# Residue replacements in a minibinder against YbeY

The target was the rRNA maturation RNase YbeY from Candidatus Berkelbacteria, or possibly one domain of it.

Target sequence: MGCVKNCKRKTFVIRLKNLSTIKLDEKILYRFSKQIIDKSYHVEIIFVNKKKIKILNQKYRNLNQETDILTFTDEKKDSLHQIIICPEIAEKNSHQYNNNFEKELELLIFHGLQHIIGKHHL

Starting binder, 68 residues: QTDEDFRAKAELEELAFRAEREGKSPAEARAIMRRVIDRLPPATRRVVMQYIRRFAPDQGPALSSVLD

Predicted complex (target, then binder):
């Protein structure tokens, strides 16, 4: 059984994966994320387009609408947790909230990480 | 957004999660969180309330309780 090495083994605290068409400064976002959460957690932050995040929101929250972020956290603290962000919607929201795009992404990451921390804090 | 803003948001999210875990009513949760919110500097309070209005629907009734 093994695990195969476990590339799925969670040797990382934060991993970013950009599956969207929006170019991101992943080094800045990674550095920001690492300041918020400690090494007892394993979180993957995935950036997707509007179509994909709407499908996920319908499937997991039964809401037929787009959203800028979804957070998936497991019952166990040491499991892999996932934050799904739509940077296209984040860019639109940065104009609405008078924020620059980078700061908007940081706010969404902060929110997702705080949700994970809050579910597992004693 | 400053470090103080993020710290205040984190404290309020923690209070909201704790209130829900402990089964506090919305009125009890509101009272707990309003004591923190009312002591924030005005600029921080404004940023925190904007954050709460934006993200409360995703978090639950305790965080939403301060929006009335």
């Amino acid at each position: 059984m093994g695990c195969v090495k476990n590339c799925k083994r969670k040797t990382f605290v934060i991993r970013l994966k950009n599956l969207s068409t929006i170019k991101l400064d992943e080094k800045i976002l990674y550095r920001f994320s690492k300041q918020i959460i400690d090494k007892s957690y394993h979180v993957e932050i995935i950036f997707v387009n509007k179509k994909k995040i709407k499908i996920l929101n319908q499937k997991y929250r039964n809401l037929n609408q787009e959203t800028d972020i979804l957070t998936f956290t497991d019952e166990k603290k040491d499991s892999l947790h996932q934050i799904i962000i739509c940077p296209e919607i984040a860019e639109k929201n940065s104009h609405q909230y008078n924020n620059n795009f980078e700061k908007e992404l940081e706010l969404l990451i902060f929110h997702g990480l705080q949700h994970i921390i809050g579910k597992h804090h004693l | 957004q400053t470090d103080e803003d993020f710290r205040a948001k984190a404290e309020l999210e923690e209070l909201a999660f704790r209130a829900e875990r402990e089964g506090k009513s919305p009125a009890e949760a509101r009272a707990i969180m309003r004591r923190v919110i009312d002591r924030l500097p005005p600029a921080t309070r404004r940023v925190v309330m904007q954050y709460i209005r934006r993200f409360a629907p995703d978090q639950g009734p305790a965080l939403s309780s301060v929006l009335d």

The site was mostly helical. It included the target's hydrophobic F32, L107, L108 and F110, its acidic D68 and E104, and a histidine-rich stretch from H111 to H121. The binder faced it mainly with helices 1 and 3. All structures and outcomes here were computed, and none was measured.

## F6L and F17Y

In binder helix 1, F6 rested against target F32 and F110, and F17 against target H115, G118 and K119. The binder bearing F6L and F17Y was predicted to underperform the starting design. It had no reliable placement on the target, so contacts could not show which replacement was responsible.

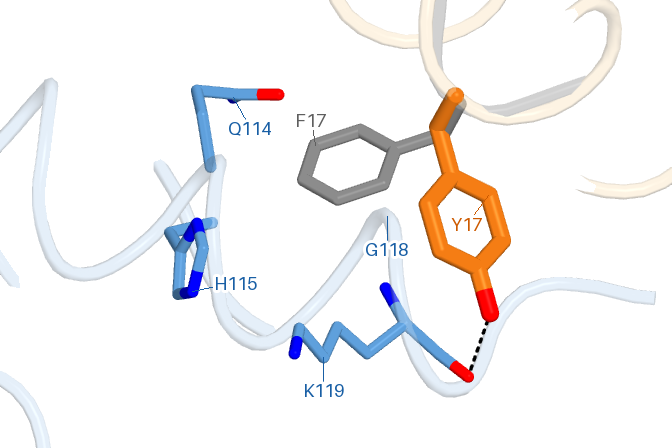
F17Y near target Q114, H115, G118 and K119, with the old side chain gray, the new one orange and target residues blue. The close-ups each come from a single predicted structure, whose polar contacts are dashed; the description keeps to bonds found in a majority of the models.

## Q1F, K9D and F55L

The binder's terminal Q1 grazed target N99 and L107, K9 in helix 1 lay on target F110, and F55 in helix 3 covered target L107, L108 and H111. My read on the prediction for Q1F, K9D and F55L: probably a large loss in affinity. No dependable pose emerged. A carboxylate beside an aromatic ring, or a smaller side chain at 55, may have spoiled the packing.

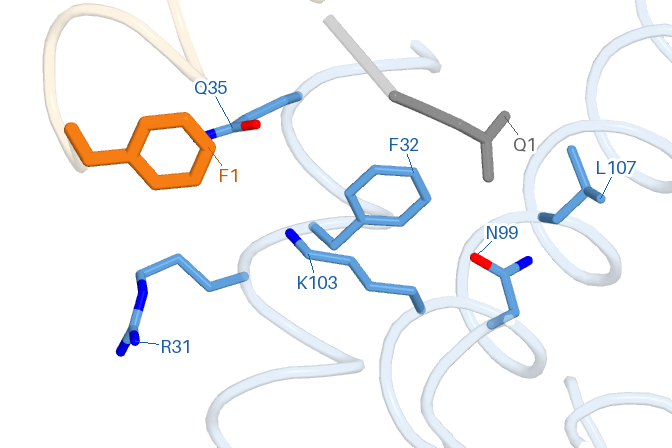
Q1F with target F32, Q35, N99, K103 and L107.

## F6L, E13Y and P61L

Binder F6 touched target F32 and F110, E13 in helix 1 met target Q114, and P61 in helix 4 had no lasting target contact. Swapping in F6L, E13Y and P61L was predicted to give a stronger binder, which became the working design.

Y13 packed against target H111 and Q114 and hydrogen-bonded to H111. L6 kept only F110, L61 found no steady partner, and binder E14 lost its hydrogen bond to target H121. Tyrosine's ring and hydroxyl plausibly suited these polar neighbors, although its contribution was not isolated.

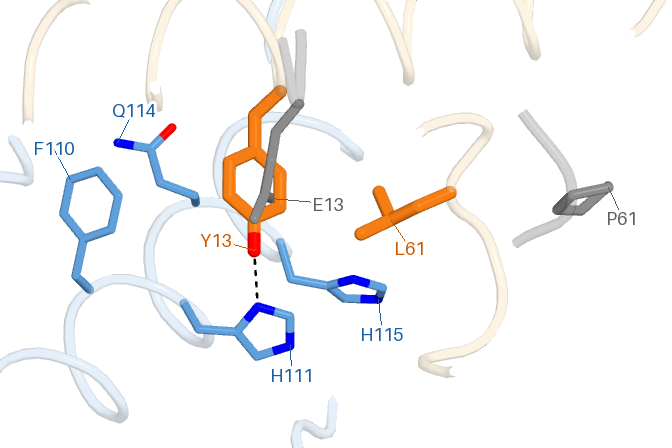
E13Y and P61L with target F110, H111, Q114 and H115.

## L6V, R21H and L61F

Binder L6 touched target F110, R21 in helix 1 hydrogen-bonded to the backbone of target G118 and H121, and L61 had no steady partner. There was reason to expect that L6V, R21H and L61F made binding much weaker. The variant could not be placed reliably, perhaps because the shorter side chains at 6 and 21 no longer reached the target.

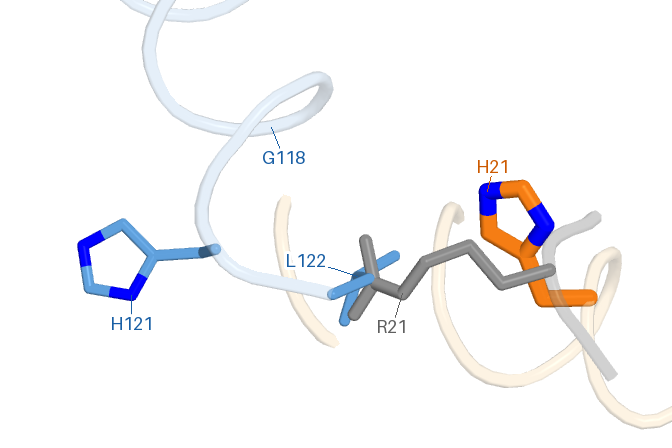
R21H with target G118, H121 and L122.

## F55R

Binder F55 sat against target L107, L108 and H111. The binder bearing F55R fell far below the working design in predicted binding, and its pose was uncertain. Arginine probably fitted poorly because it brought a charge to two leucines that had been covered by a nonpolar ring.

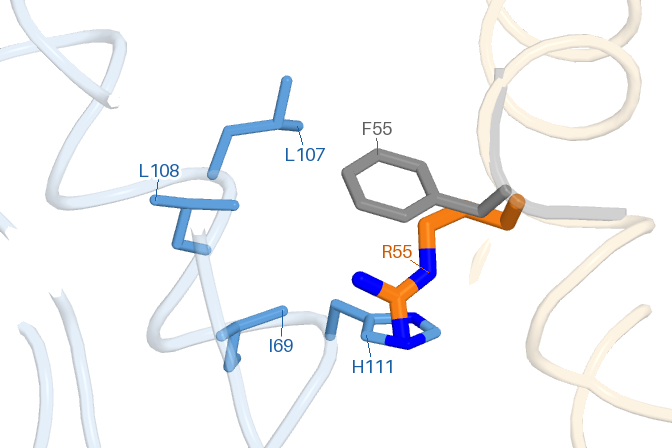
F55R with target I69, L107, L108 and H111.

## F17K, R21Y and R54L

Binder F17 lay on target H115, G118 and K119, and R21 bonded to the nearby target backbone. R54 in helix 3 formed salt bridges with target D68 and E104 and leaned on Y97. I read the prediction for F17K, R21Y and R54L as a probable steep loss in affinity. No trustworthy complex resulted, and the effects of removing a ring and both arginines could not be separated.

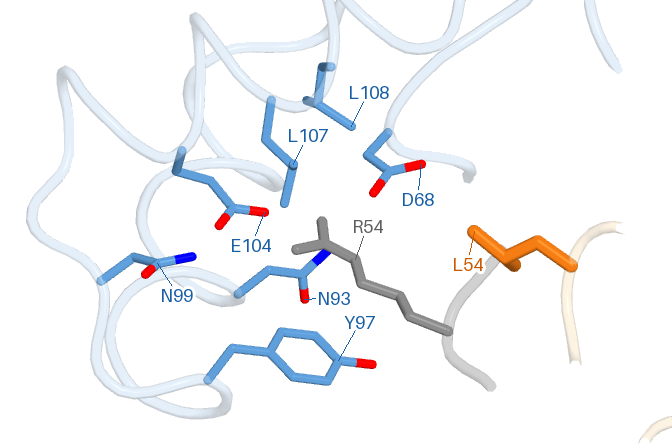
R54L with target D68, Y97 and E104.

## Y51E

Y51 in binder helix 3 packed against target L107 and F110. Swapping in Y51E was predicted to leave a far weaker binder, with no settled pose. Glutamate likely offered this hydrophobic patch too little nonpolar surface, along with a charge that is costly to remove from water.

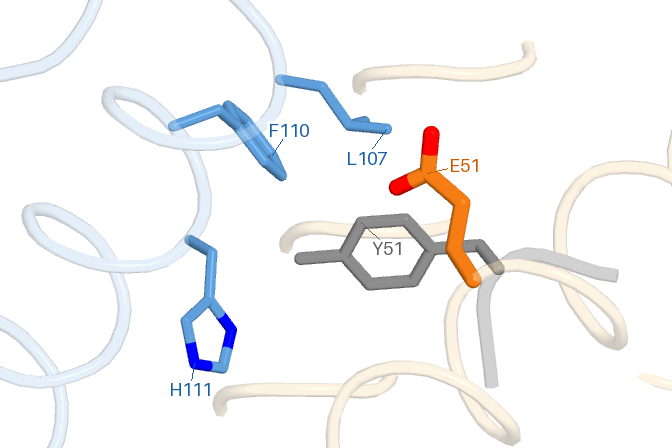
Y51E with target L107, F110 and H111.

## K9L and Q59I

Binder K9 lay against target F110, while Q59, in a binder loop, only brushed target H115. There was reason to expect that K9L and Q59I strengthened binding, and both entered the working design.

L9 kept the F110 contact, I59 packed against target H111 and H115, and binder D58 gained a salt bridge with target R61. Nonpolar side chains may have covered the target's rings at a lower cost in shed water, though neither replacement could be credited alone.

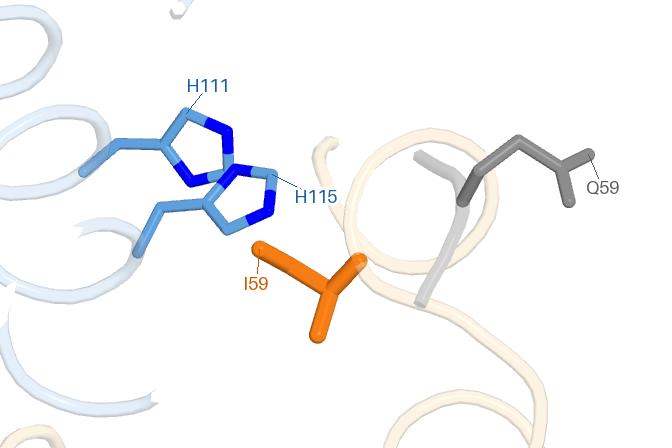
Q59I with target H111 and H115.

## R54P

Binder R54 paired with target D68 and E104 and rested on Y97. The binder bearing R54P was predicted to underperform the working design by a wide margin, and it lacked a reliable pose. Proline removed the positive charge and may also have distorted helix 3, since it cannot donate a backbone hydrogen bond.

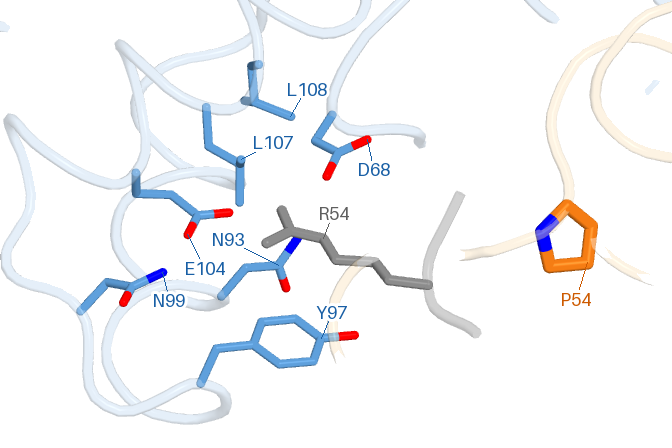
R54P with target D68, Y97 and E104.

## R21L

Binder R21 hydrogen-bonded to the backbone of target G118 and H121. My read on R21L: probably no real difference in predicted affinity, so the working design kept R21. L21 packed against target L122, and the salt bridge between binder D58 and target R61 disappeared. New hydrophobic contact may have roughly offset the lost polar interactions.

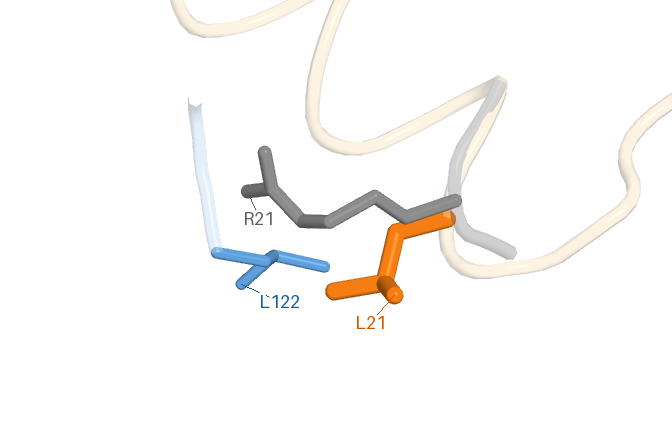
R21L with target L122.

## A10D, Y13R and R21M

Along binder helix 1, A10 grazed target F110 and Q114, Y13 bonded to target H111 and touched Q114, and R21 held the target backbone at G118 and H121. Swapping in A10D, Y13R and R21M was expected to leave a much weaker binder. Its placement was unresolved. New charges near target F110 and the missing tyrosine ring were both plausible causes.

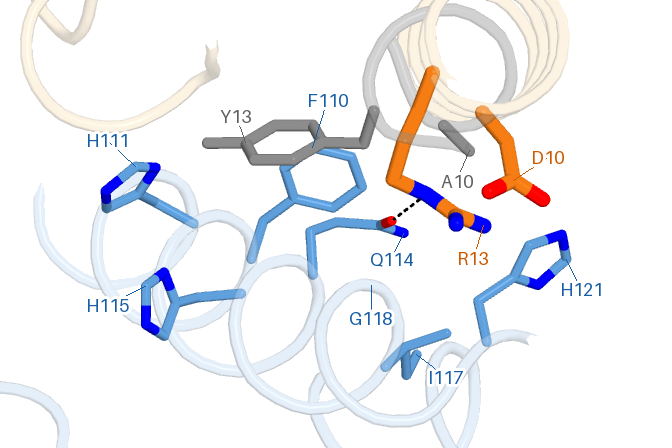
Y13R and A10D with target F110, H111 and Q114.

## E14D and R54E

E14 in binder helix 1 made only glancing contact with target H121, whereas R54 bridged target D68 and E104. There was reason to expect far weaker binding from E14D and R54E together. No credible pose was found. Glutamate at 54 would probably repel both target carboxylates, although E14D could also have contributed.

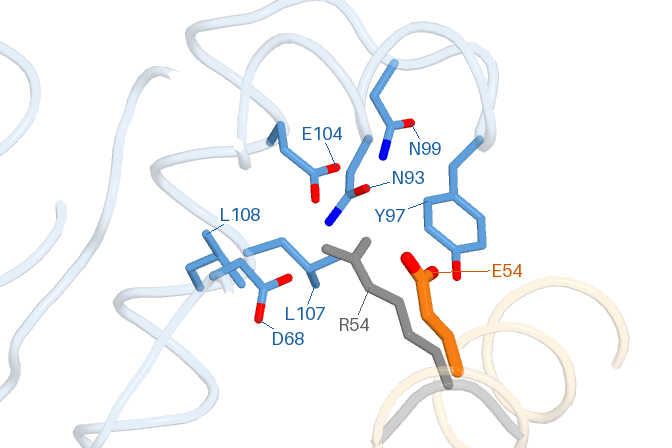
R54E with target D68, Y97 and E104.

## R54A

This replacement cut binder R54, the partner of target D68, E104 and Y97, down to a methyl side chain. The binder bearing R54A greatly underperformed the working design in the prediction and could not be positioned with confidence. Because alanine favors helices, the result pointed to the loss of arginine's own interactions, which every replacement tried at 54 had in common.

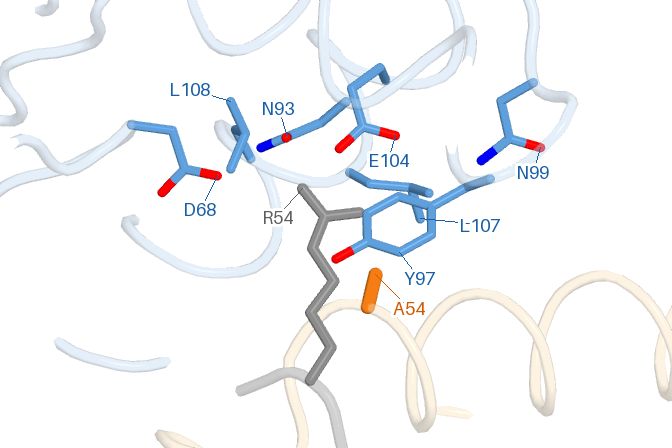
R54A with target D68, Y97 and E104.

## F55D

The ring of binder F55 covered target L107, L108 and H111. I read the computed result for F55D as a probable large drop in affinity. The bound arrangement was uncertain. With both charges now disfavored here, the likely requirement was nonpolar bulk against the leucines.

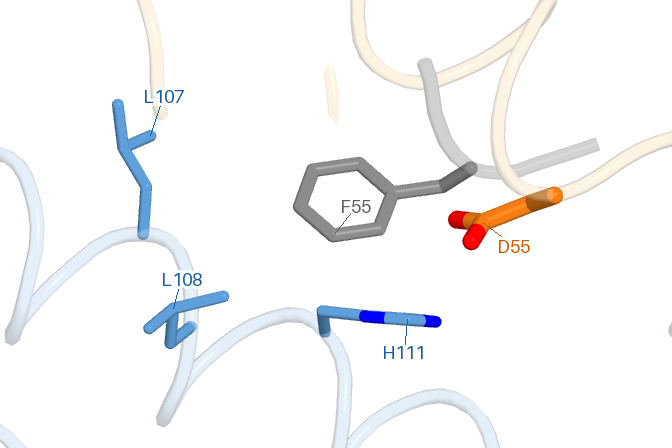
F55D with target L107, L108 and H111.

## F17Y

Binder F17 lay against target H115, G118 and K119. Swapping in F17Y alone was predicted to give a stronger binder, and the replacement was carried forward.

Y17 hydrogen-bonded to the side chain and backbone of target Q114 and packed against I117, G118 and H121. Its own backbone bonded to target H121. Meanwhile, binder Y13 lost its hydrogen bond to target H111, and binder R21 lost its bond to the H121 backbone. The added hydroxyl probably anchored the ring well enough to outweigh these losses. The same replacement had fared worse alongside F6L in the starting design, so its value apparently depended on the surrounding sequence.

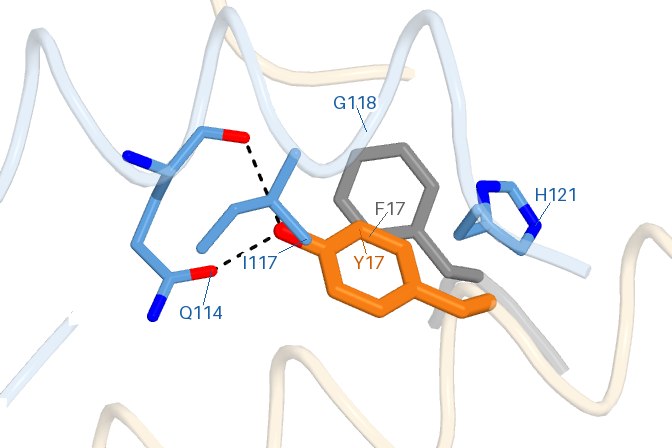
F17Y with target Q114, I117, G118 and H121.

## R54L and F55N

Binder R54 still engaged target D68, E104 and Y97, and F55 touched target L108 and H111. There was reason to expect that R54L and F55N weakened binding severely. No dependable complex emerged. Both positions were probably mismatched, with a nonpolar side chain offered to acids and a polar amide to a leucine.

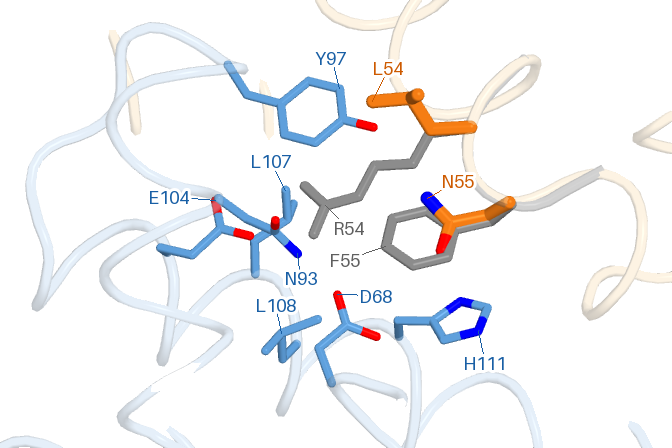
R54L and F55N with target D68, Y97, E104, L108 and H111.

## L6F

Binder L6 now touched target F32 and F110, and L6F restored the starting residue. The binder bearing it was predicted to outperform the working design and took its place.

F6 contacted target F32, E106, L107 and F110, and binder D5 gained a salt bridge with target K103. The larger ring seemed to fill this patch more fully, suggesting that the earlier gain with F6L had come from its companion replacements.

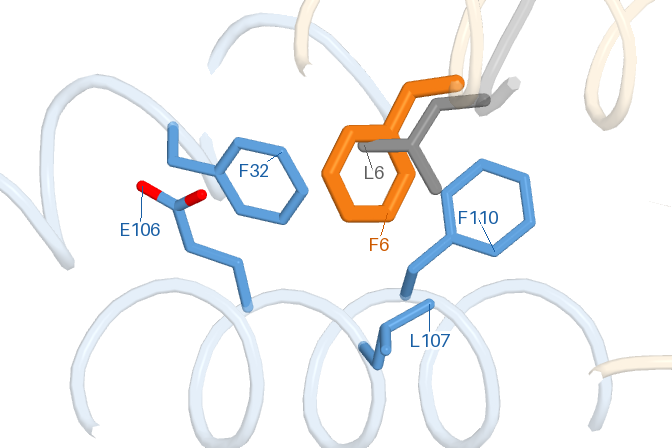
L6F with target F32, E106, L107 and F110.

## T2V and F55E

T2, at the start of binder helix 1, skimmed target K103 and E106, while F55 rested on target L108 and H111. My read on T2V with F55E: probably a loss in predicted affinity.

V2 touched target Q35 and bonded to it through the binder backbone. Target K103 gained a salt bridge with binder D3 and contact with binder F6. However, E55 kept only H111, and binder Y51 lost target L107. Poorer coverage of the leucines likely outweighed the additions.

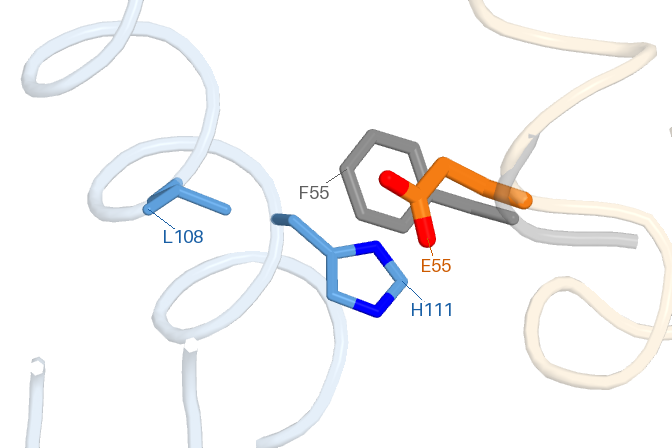
F55E with target L108 and H111.

## E20W

E20 in binder helix 1 packed against target H121 and hydrogen-bonded to it. Swapping in E20W was predicted to leave a weaker binder, so E20 stayed. W20 lay on target L122 and binder F6 picked up target K103, but binder Y17 lost its hydrogen bonds to target Q114 and its contact with I117. The bulky indole may have shifted the tyrosine while also giving up the bond to H121.

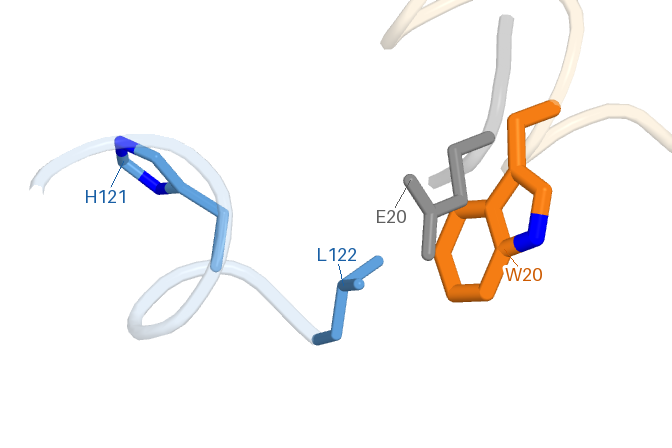
E20W with target H121 and L122.

## The resulting design

The best design overall was the working design after L6F. It differed from the start by K9L, E13Y, F17Y, Q59I and P61L. Its predicted binding was far better, and its interface was modelled with confidence.

Final sequence: QTDEDFRALAELYELAYRAEREGKSPAEARAIMRRVIDRLPPATRRVVMQYIRRFAPDIGLALSSVLD

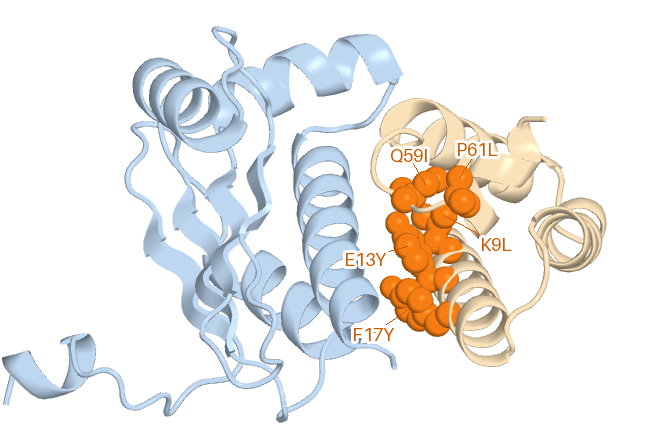
The final complex, with the target pale blue, the binder pale orange and side chains that differ from the start as orange spheres.

## What the target wanted from a binder

On binder helix 3, the predictions favored arginine at 54 for target D68 and E104, and aromatic rings at 51 and 55 over target L107, L108, F110 and H111. Single replacements at each of these positions caused large predicted losses.

On helix 1, they favored phenylalanine at 6 near target F32 and F110, tyrosine at 17 to bond with target Q114, and glutamate over tryptophan at 20 beside target H121. Binder L9, A10 and Y13 completed the cover of target F110, though none was tested alone. Position 21 accepted arginine or leucine. Binder I59 and L61 arrived with other replacements and were not among the final contacts, so their value remained uncertain.

Overall, the predictions favored keeping the target's hydrophobic patch covered and its acids paired. They argued against a charge at binder position 51 or 55, any of the tested replacements of R54, and added bulk at 20 that could unsettle Y17.